Shaping a minibinder against a Chryseolinea response regulator receiver domain

We began with a 67-residue minibinder made of two helices joined by a short loop. It had no settled way of sitting on its target, a response regulator receiver domain-containing protein from Chryseolinea, because the prediction could not place it with confidence. All the structures and effects on binding described here came from computer modelling, and none from a laboratory test.

The target sequence, possibly just one domain of the protein, was: MHFFDSTQKSYQTITLMKRTILLVDDDPFFRFMHERLLLAVRPDFEIRMTEDGAQALQDIHACIAGERNLPDYILLDSEMPGMNGKEFLEAFRTLIFPGKENIQIVLVSTSADPIPLSGYEQYKIMSFTKPIRIDQLKEIIFPEPMVHAMKKH

The starting binder was: SLEEQLEKAKEEHESYKKRYSDVKEMYDEEDSEIIRKDLKLTLKVAAEMVDFYKELIKELKAAIAAQ

Predicted complex (target, then binder):
Amino acid sequence: MHFFDSTQKSYQTITLMKRTILLVDDDPFFRFMHERLLLAVRPDFEIRMTEDGAQALQDIHACIAGERNLPDYILLDSEMPGMNGKEFLEAFRTLIFPGKENIQIVLVSTSADPIPLSGYEQYKIMSFTKPIRIDQLKEIIFPEPMVHAMKKH
Amino acid sequence: SLEEQLEKAKEEHESYKKRYSDVKEMYDEEDSEIIRKDLKLTLKVAAEMVDFYKELIKELKAAIAAQ
């Protein structure tokens, strides 16, 4: 039972409103797998997919311009050709717009040593190895009255 | 060069074997029927890619030997 039983319905309502995912990965196998797992957890997710950090940044600029809904989650591959995940985060850092603070960034990588998170404390950011496991996805998506542990590197 | 293509094919073959193993572990641990069905589809894709690169390696080795 979560600590906030008097507000439990409010947390569930807020979580269900978070539906938009920007999935950023150059590898079609991982894009396919992660899309399938996300929809298996919540079939109502709206998933947009991009193949590198530059495309992801273009998607964000379109959101800022009002052309698309801002993502609630960015599932970001750290290891991509062209603009990689770290380069995307550096560019994303310079952007100032309403709602940026509500975006949950989820870094994924094939390396056992993920990108160090020092310097990114102002973001809601988490880090995992690929492929993301179901229990990790559920931890990200479902109610958070308890602070869950973040991987540090 | 054919040698560079062979080395890349070997790397991809090993990568997909690892992807298969990782997804297999998730599948074996998963209780949800819906999630297991999706993981099984992912396993099928990974297995097909393993076989694709295995055959590509054979073809590239034959091409190099015929030079």

Each variant was compared with the parent sequence, meaning the best design up to that point. Replacements always refer to the binder, and target residues are identified as such.

1. We first logged D22S, in helix 1, and predicted affinity was roughly maintained. The replacement traded a negatively charged side chain for a small, neutral hydroxyl. Neither version could be placed reliably on the target, so there were no contacts to compare, and the starting design remained the parent sequence.

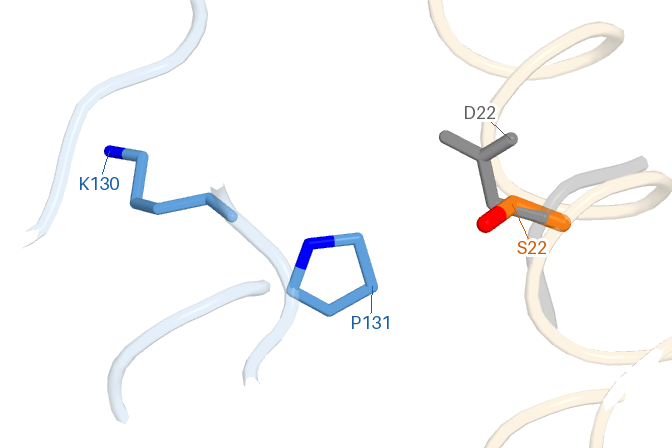
D22S near target K130 and P131, with the old side chain in gray, the new one in orange and the target's residues in blue, as in all the close-ups. The close-ups each come from a single predicted structure, whose polar contacts are dashed; the text follows the consensus of the predictions, so the two can differ.

2. Introducing M26Q into helix 1 lowered the predicted affinity. Glutamine is about as long as methionine but ends in a polar amide, so the helix may have lost a useful nonpolar surface. With both poses uncertain, no contact could confirm that, and the replacement was dropped.

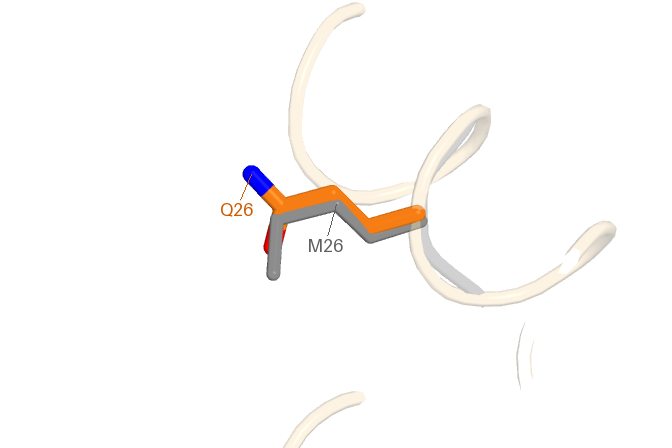
M26Q, with the old binder laid onto the new pose and no target residue close enough to draw.

3. E25P, also in helix 1, disfavored binding in the model. Proline lacks the backbone hydrogen that a helix needs for its hydrogen bonding, and this replacement removed a negative charge as well. Either could have mattered, but the binder still had no dependable placement to judge from. We kept the starting design.

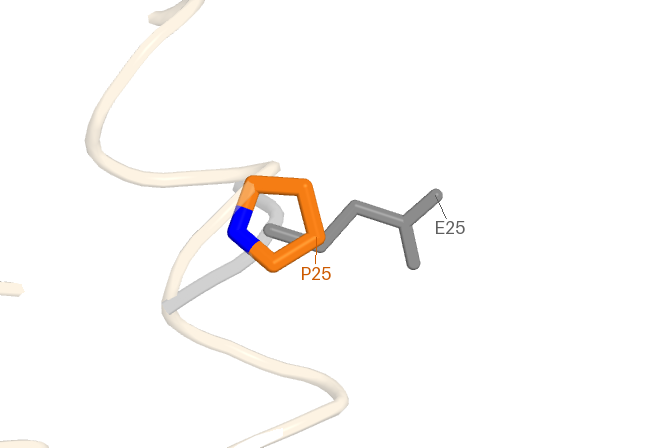
E25P, with the old binder superposed on the new pose and no target residue near enough to show.

4. The E11R+E12K variant's predicted affinity rose above that of the parent sequence. These neighbors in helix 1 both went from negative to positive, and the binder now took up a definable position on the target. Yet neither new side chain touched the target consistently, so direct contacts did not explain the gain. The shift in overall charge may have helped, though we could not credit either replacement alone. The pair became part of the parent sequence.

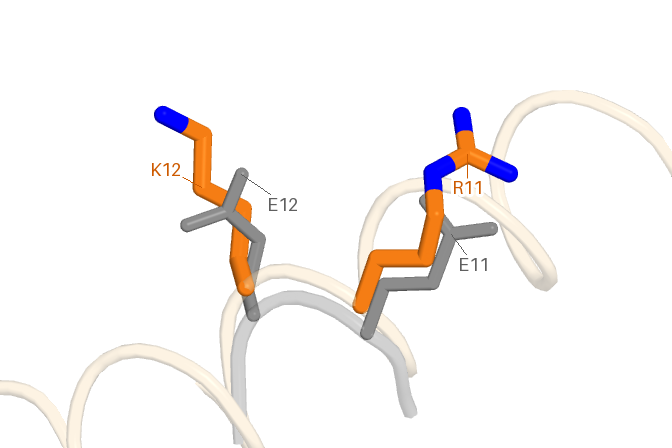
E11R+E12K, with no target residue within drawing range.

5. Next we logged E30P+I35L, and predicted affinity worsened greatly. In the parent sequence, E30 in the loop had only grazed target I134, while I35 in helix 2 rested against that same residue. The variant could no longer be placed with confidence. Proline may have constrained the turn between the helices, or leucine's different branching may have spoiled the fit, but the two effects could not be separated. Both replacements were discarded.

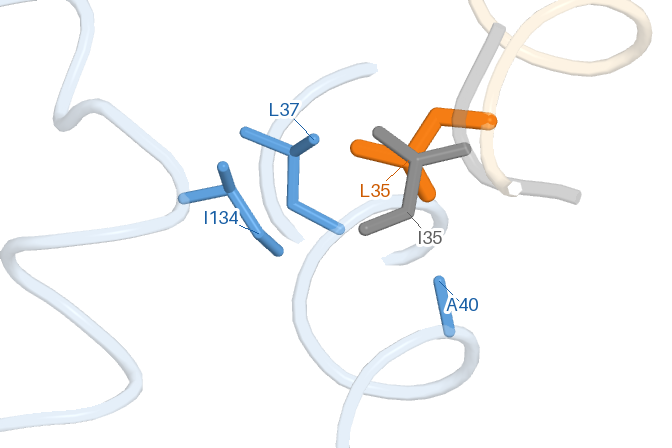
I35L beside target L37, A40 and I134.

6. Introducing R19L+I35W cut the predicted affinity sharply. R19, in helix 1, had formed a salt bridge with target D27 and lain against target F29 and F30, while I35 had leaned on target I134. Leucine could not supply that salt bridge, and tryptophan needed much more room than isoleucine. The pose became uncertain again, leaving the blame unassigned and the parent sequence unchanged.

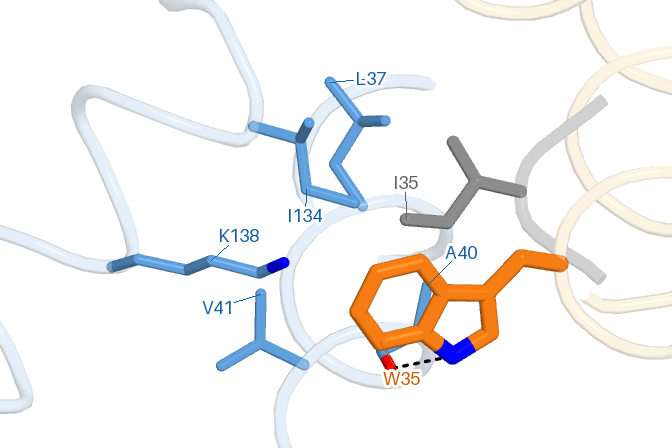
I35W among target L37, A40, V41, I134 and K138.

7. R19G+E29S, both in helix 1, disfavored predicted binding. Glycine gave up arginine's salt bridge and aromatic contacts, and only brushed target M33 and P131. Serine lost the salt bridge that binder E29 had made with target R133.

The interface also rearranged. Binder K12 now paired with target D27, and binder Y16 hydrogen-bonded to that aspartate and lay against it. Meanwhile binder M26 left target M33, binder I35 left target I134, and binder T42 left target F29. The new contacts apparently did not make up for the losses, and glycine may also have loosened the helix. The variant was set aside.

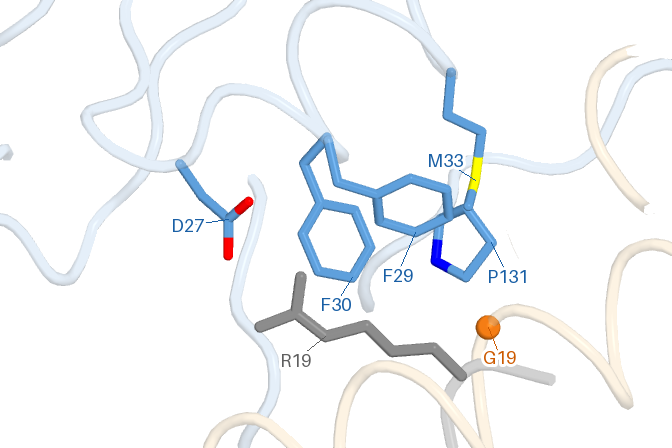
R19G with target D27, F29, F30, M33 and P131.

8. The R19A variant's computed affinity climbed above that of the parent sequence. Alanine lost the salt bridge to target D27, but its methyl group kept contact with target F29 and F30 and also met target P131. As in the glycine variant, binder K12 and Y16 took over at target D27, so one of the earlier charge reversals now had a direct partner. Binder V23 and M26 came away from target M33, and binder I35 from target I134.

A plausible reading was that removing the long arginine let helix 1 settle differently against the aromatic patch. Unlike glycine, alanine still offered a nonpolar side chain and favored a helix, although this variant also retained binder E29. R19A was carried forward.

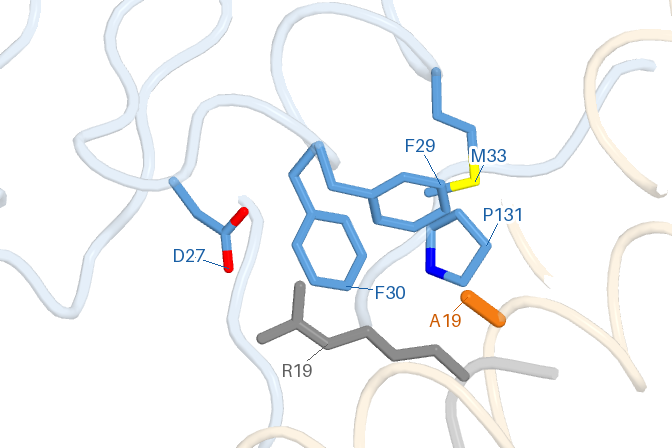
R19A with target D27, F29, F30, M33 and P131.

9. With Y16I, in helix 1, the modelled affinity worsened. Tyrosine had been doing double duty, hydrogen-bonding to target D27 while lying against target D27, F29 and F30. Isoleucine reached only target F29. This suggested that nonpolar character alone was not enough where an acid bordered aromatic rings, and that tyrosine's broad ring and hydroxyl suited the boundary. Y16 stayed.

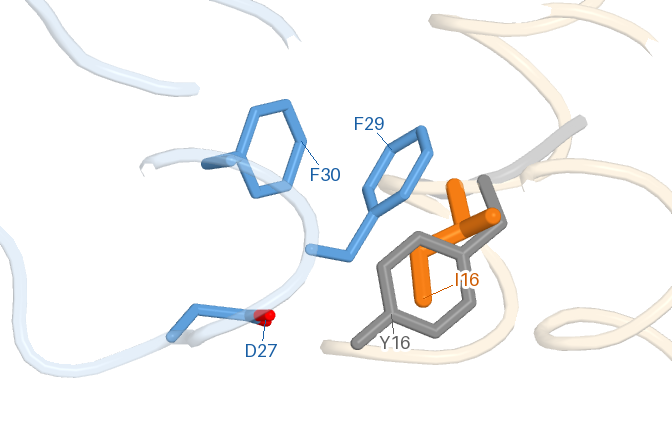
Y16I next to target D27, F29 and F30.

10. Introducing K18D+A46W lowered the predicted affinity by a wide margin. K18, in helix 1, had donated a hydrogen bond to the backbone of target K130, and A46, in helix 2, had sat against target F29. The variant had no trustworthy pose. Aspartate could not donate that bond, and tryptophan may have been too large for a space that a methyl group had filled. Either might have caused the loss, and neither was kept.

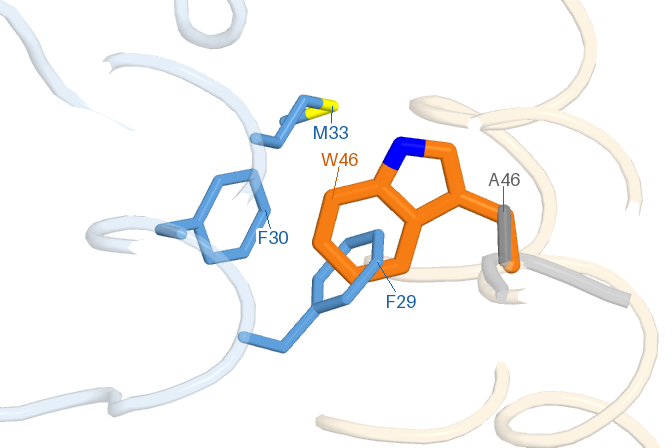
A46W near target F29, F30 and M33, with the variant laid onto the earlier design's pose.

11. S15A, in helix 1, had a roughly neutral influence on predicted binding. Serine had made only glancing contact with target F30 and T110, whereas alanine rested properly on target F30. Elsewhere, binder L41 lost its contact with target F32, so the local gain may have been offset. The parent sequence kept its serine.

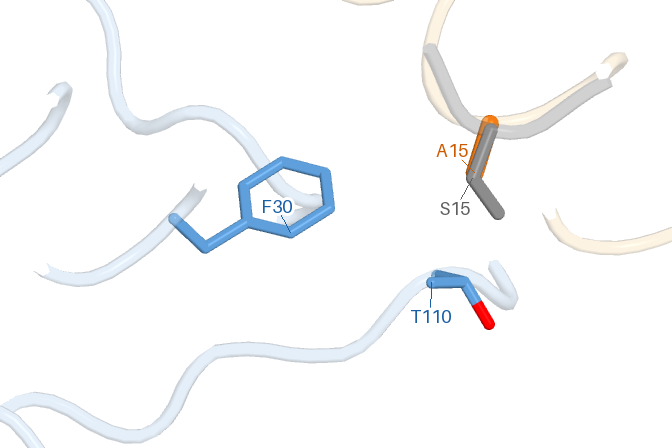
S15A beside target F30 and T110.

12. The D22W variant's predicted affinity sank far below that of the parent sequence. In the current pose, this helix 1 aspartate lay against target P131 and formed a salt bridge with target R133. Tryptophan touched both residues but could not pair with the arginine's charge. The lost charge or the added bulk along the target's loop may have been responsible. Serine had been tolerated here, though only in a design with no settled pose. D22 was retained.

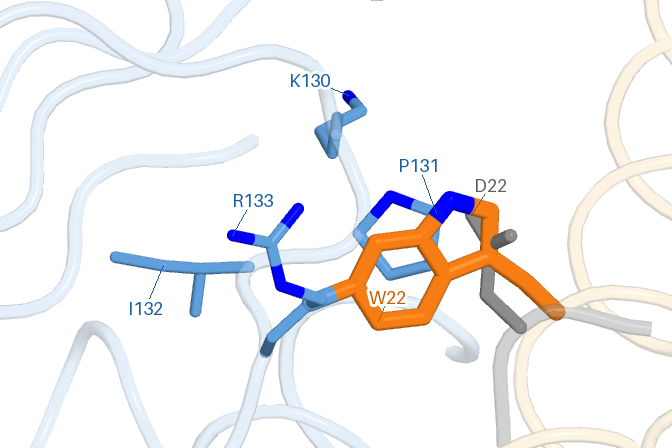
D22W along target K130, P131, I132 and R133.

13. We logged E30W+L39I, and expected affinity worsened. The loop residue E30 had by now formed a salt bridge with target K138, and tryptophan exchanged it for packing against target I134 and K138. In helix 2, position 39 touched target I134 as either leucine or isoleucine. The lost charge pair was the more visible change, but a subtler misfit of isoleucine could not be excluded. We kept neither replacement.

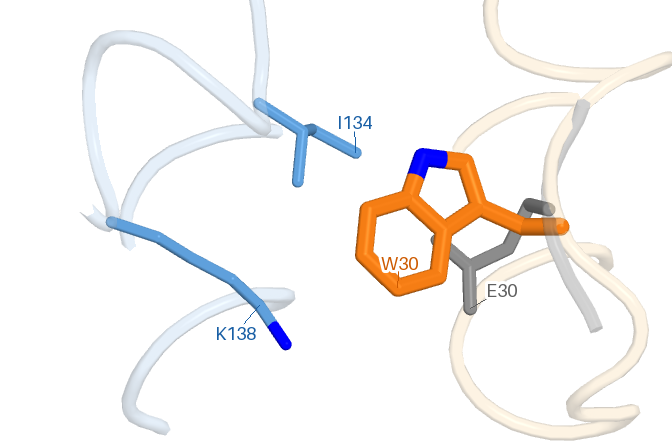
E30W with target I134 and K138.

14. Introducing L39N on its own reduced the predicted affinity steeply. Leucine had packed against target I134, and with asparagine the model could no longer settle on a placement. The two side chains have similar shapes, so polarity was the likelier problem, since an isoleucine surface offers an amide no hydrogen-bonding partner. Asparagine is also a poorer helix former. L39 remained.

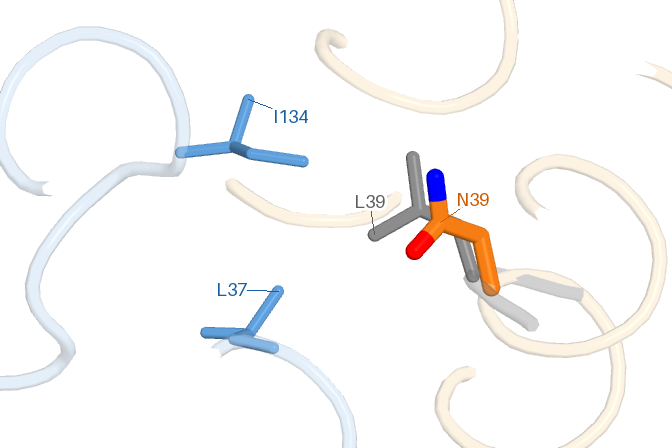
L39N near target L37 and I134.

15. A19N strongly disfavored binding in the model. Alanine had nestled against target F29, F30 and P131, and asparagine left the pose undetermined. We inferred that a short polar side chain was poorly suited to these nonpolar surroundings. The original arginine had been polar too, but its long stem could lie on the rings while its tip reached target D27. Alanine stayed in the parent sequence.

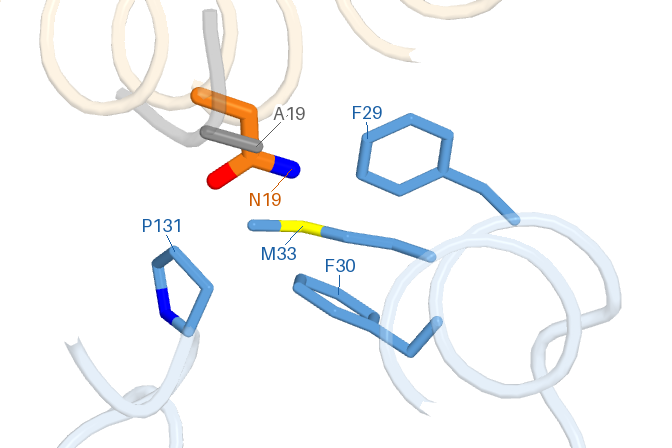
A19N among target F29, F30, M33 and P131.

16. The T42I variant's predicted affinity rose far above that of the parent sequence. Threonine, in helix 2, had rested on target M33 alone. Isoleucine kept that contact and extended to target R36 and L37. Both side chains branch close to the backbone, but isoleucine has an ethyl group in place of the hydroxyl. It probably filled out the nonpolar surface of the target's helix while sparing the cost of burying a polar group. T42I was carried forward.

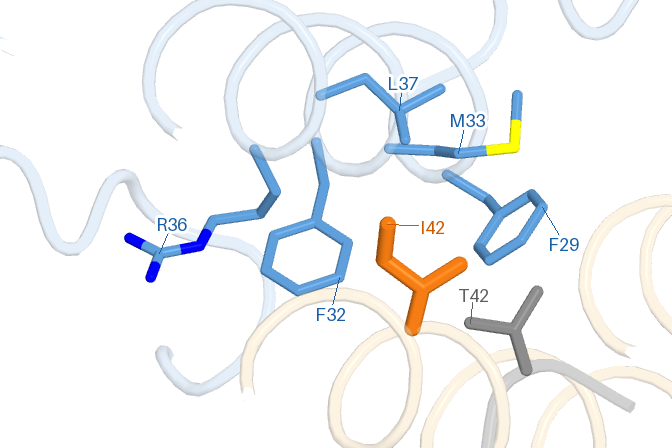
T42I with target F29, F32, M33, R36 and L37.

17. With S15A+V45F, predicted affinity was about maintained. Alanine in helix 1 again turned a light touch on target F30 and T110 into packing on target F30. In helix 2, phenylalanine met target F29 and F32, just as valine had. Since S15A alone had been neutral in the previous parent sequence, the larger ring seemed to be accommodated without adding much. The pair was not adopted.

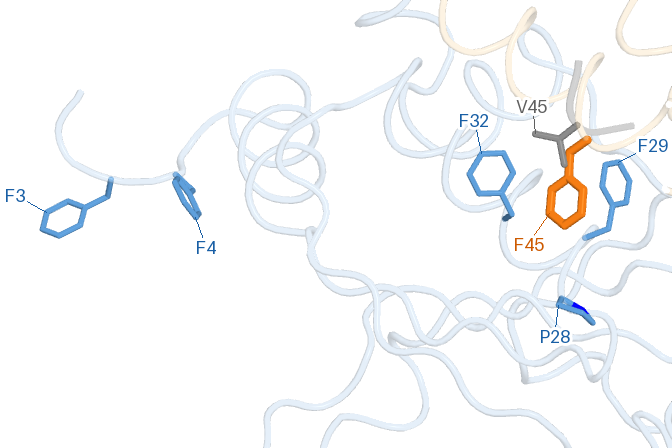
V45F with target F3, F4, P28, F29 and F32.

The best design overall was therefore the one from variant 16, carrying E11R+E12K+R19A+T42I. Its predicted binding was far better than that of the starting design, and its interface was modelled with confidence.

Its sequence was: SLEEQLEKAKRKHESYKKAYSDVKEMYDEEDSEIIRKDLKLILKVAAEMVDFYKELIKELKAAIAAQ

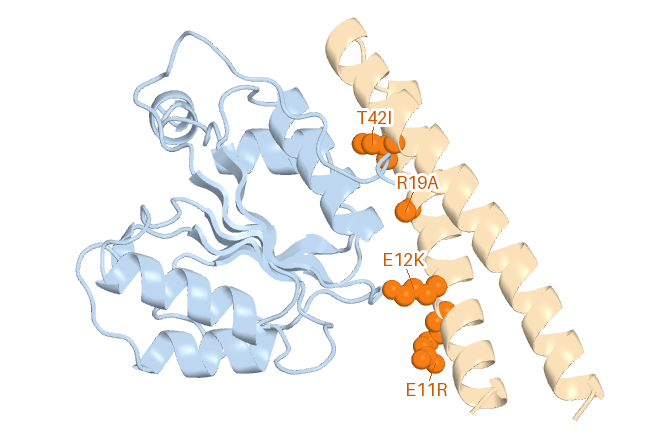
The whole final complex, with the target in pale blue, the binder in pale orange and the side chains that differ from the start as orange spheres.

So what did this target want from a binder? The predictions favored nonpolar cover for the helical surface running from target F29 to A40. Binder Y16, A19, V45, A46 and M49 gathered around target F29, with Y16 and A19 also on target F30, and L41 and V45 on target F32. Binder I42 spanned target M33, R36 and L37, while binder I35 and D38 met target A40. The clearest preferences were alanine at binder position 19, tyrosine at 16 and isoleucine rather than threonine at 42.

Around that core, the favored design matched the target's polar groups. Binder K12 and Y16 engaged target D27, and binder K18 hydrogen-bonded to the backbone of target K130. Binder E25 and E29 paired with target R133, and binder D38 with target R36. Binder D22 and M26 lay against target P131, with M26 also on target R133, though D22's earlier salt bridge was no longer evident.

The predictions argued against asparagine at binder positions 19 and 39, even though L39 was not among the final contacts, and against tryptophan at 22. Every other variant containing a new tryptophan, proline or glycine also fared worse, although most included a second replacement that could have shared the blame. Overall, the model favored closely fitting nonpolar side chains in the center, complementary charges around the rim and undisturbed helices to hold them in place.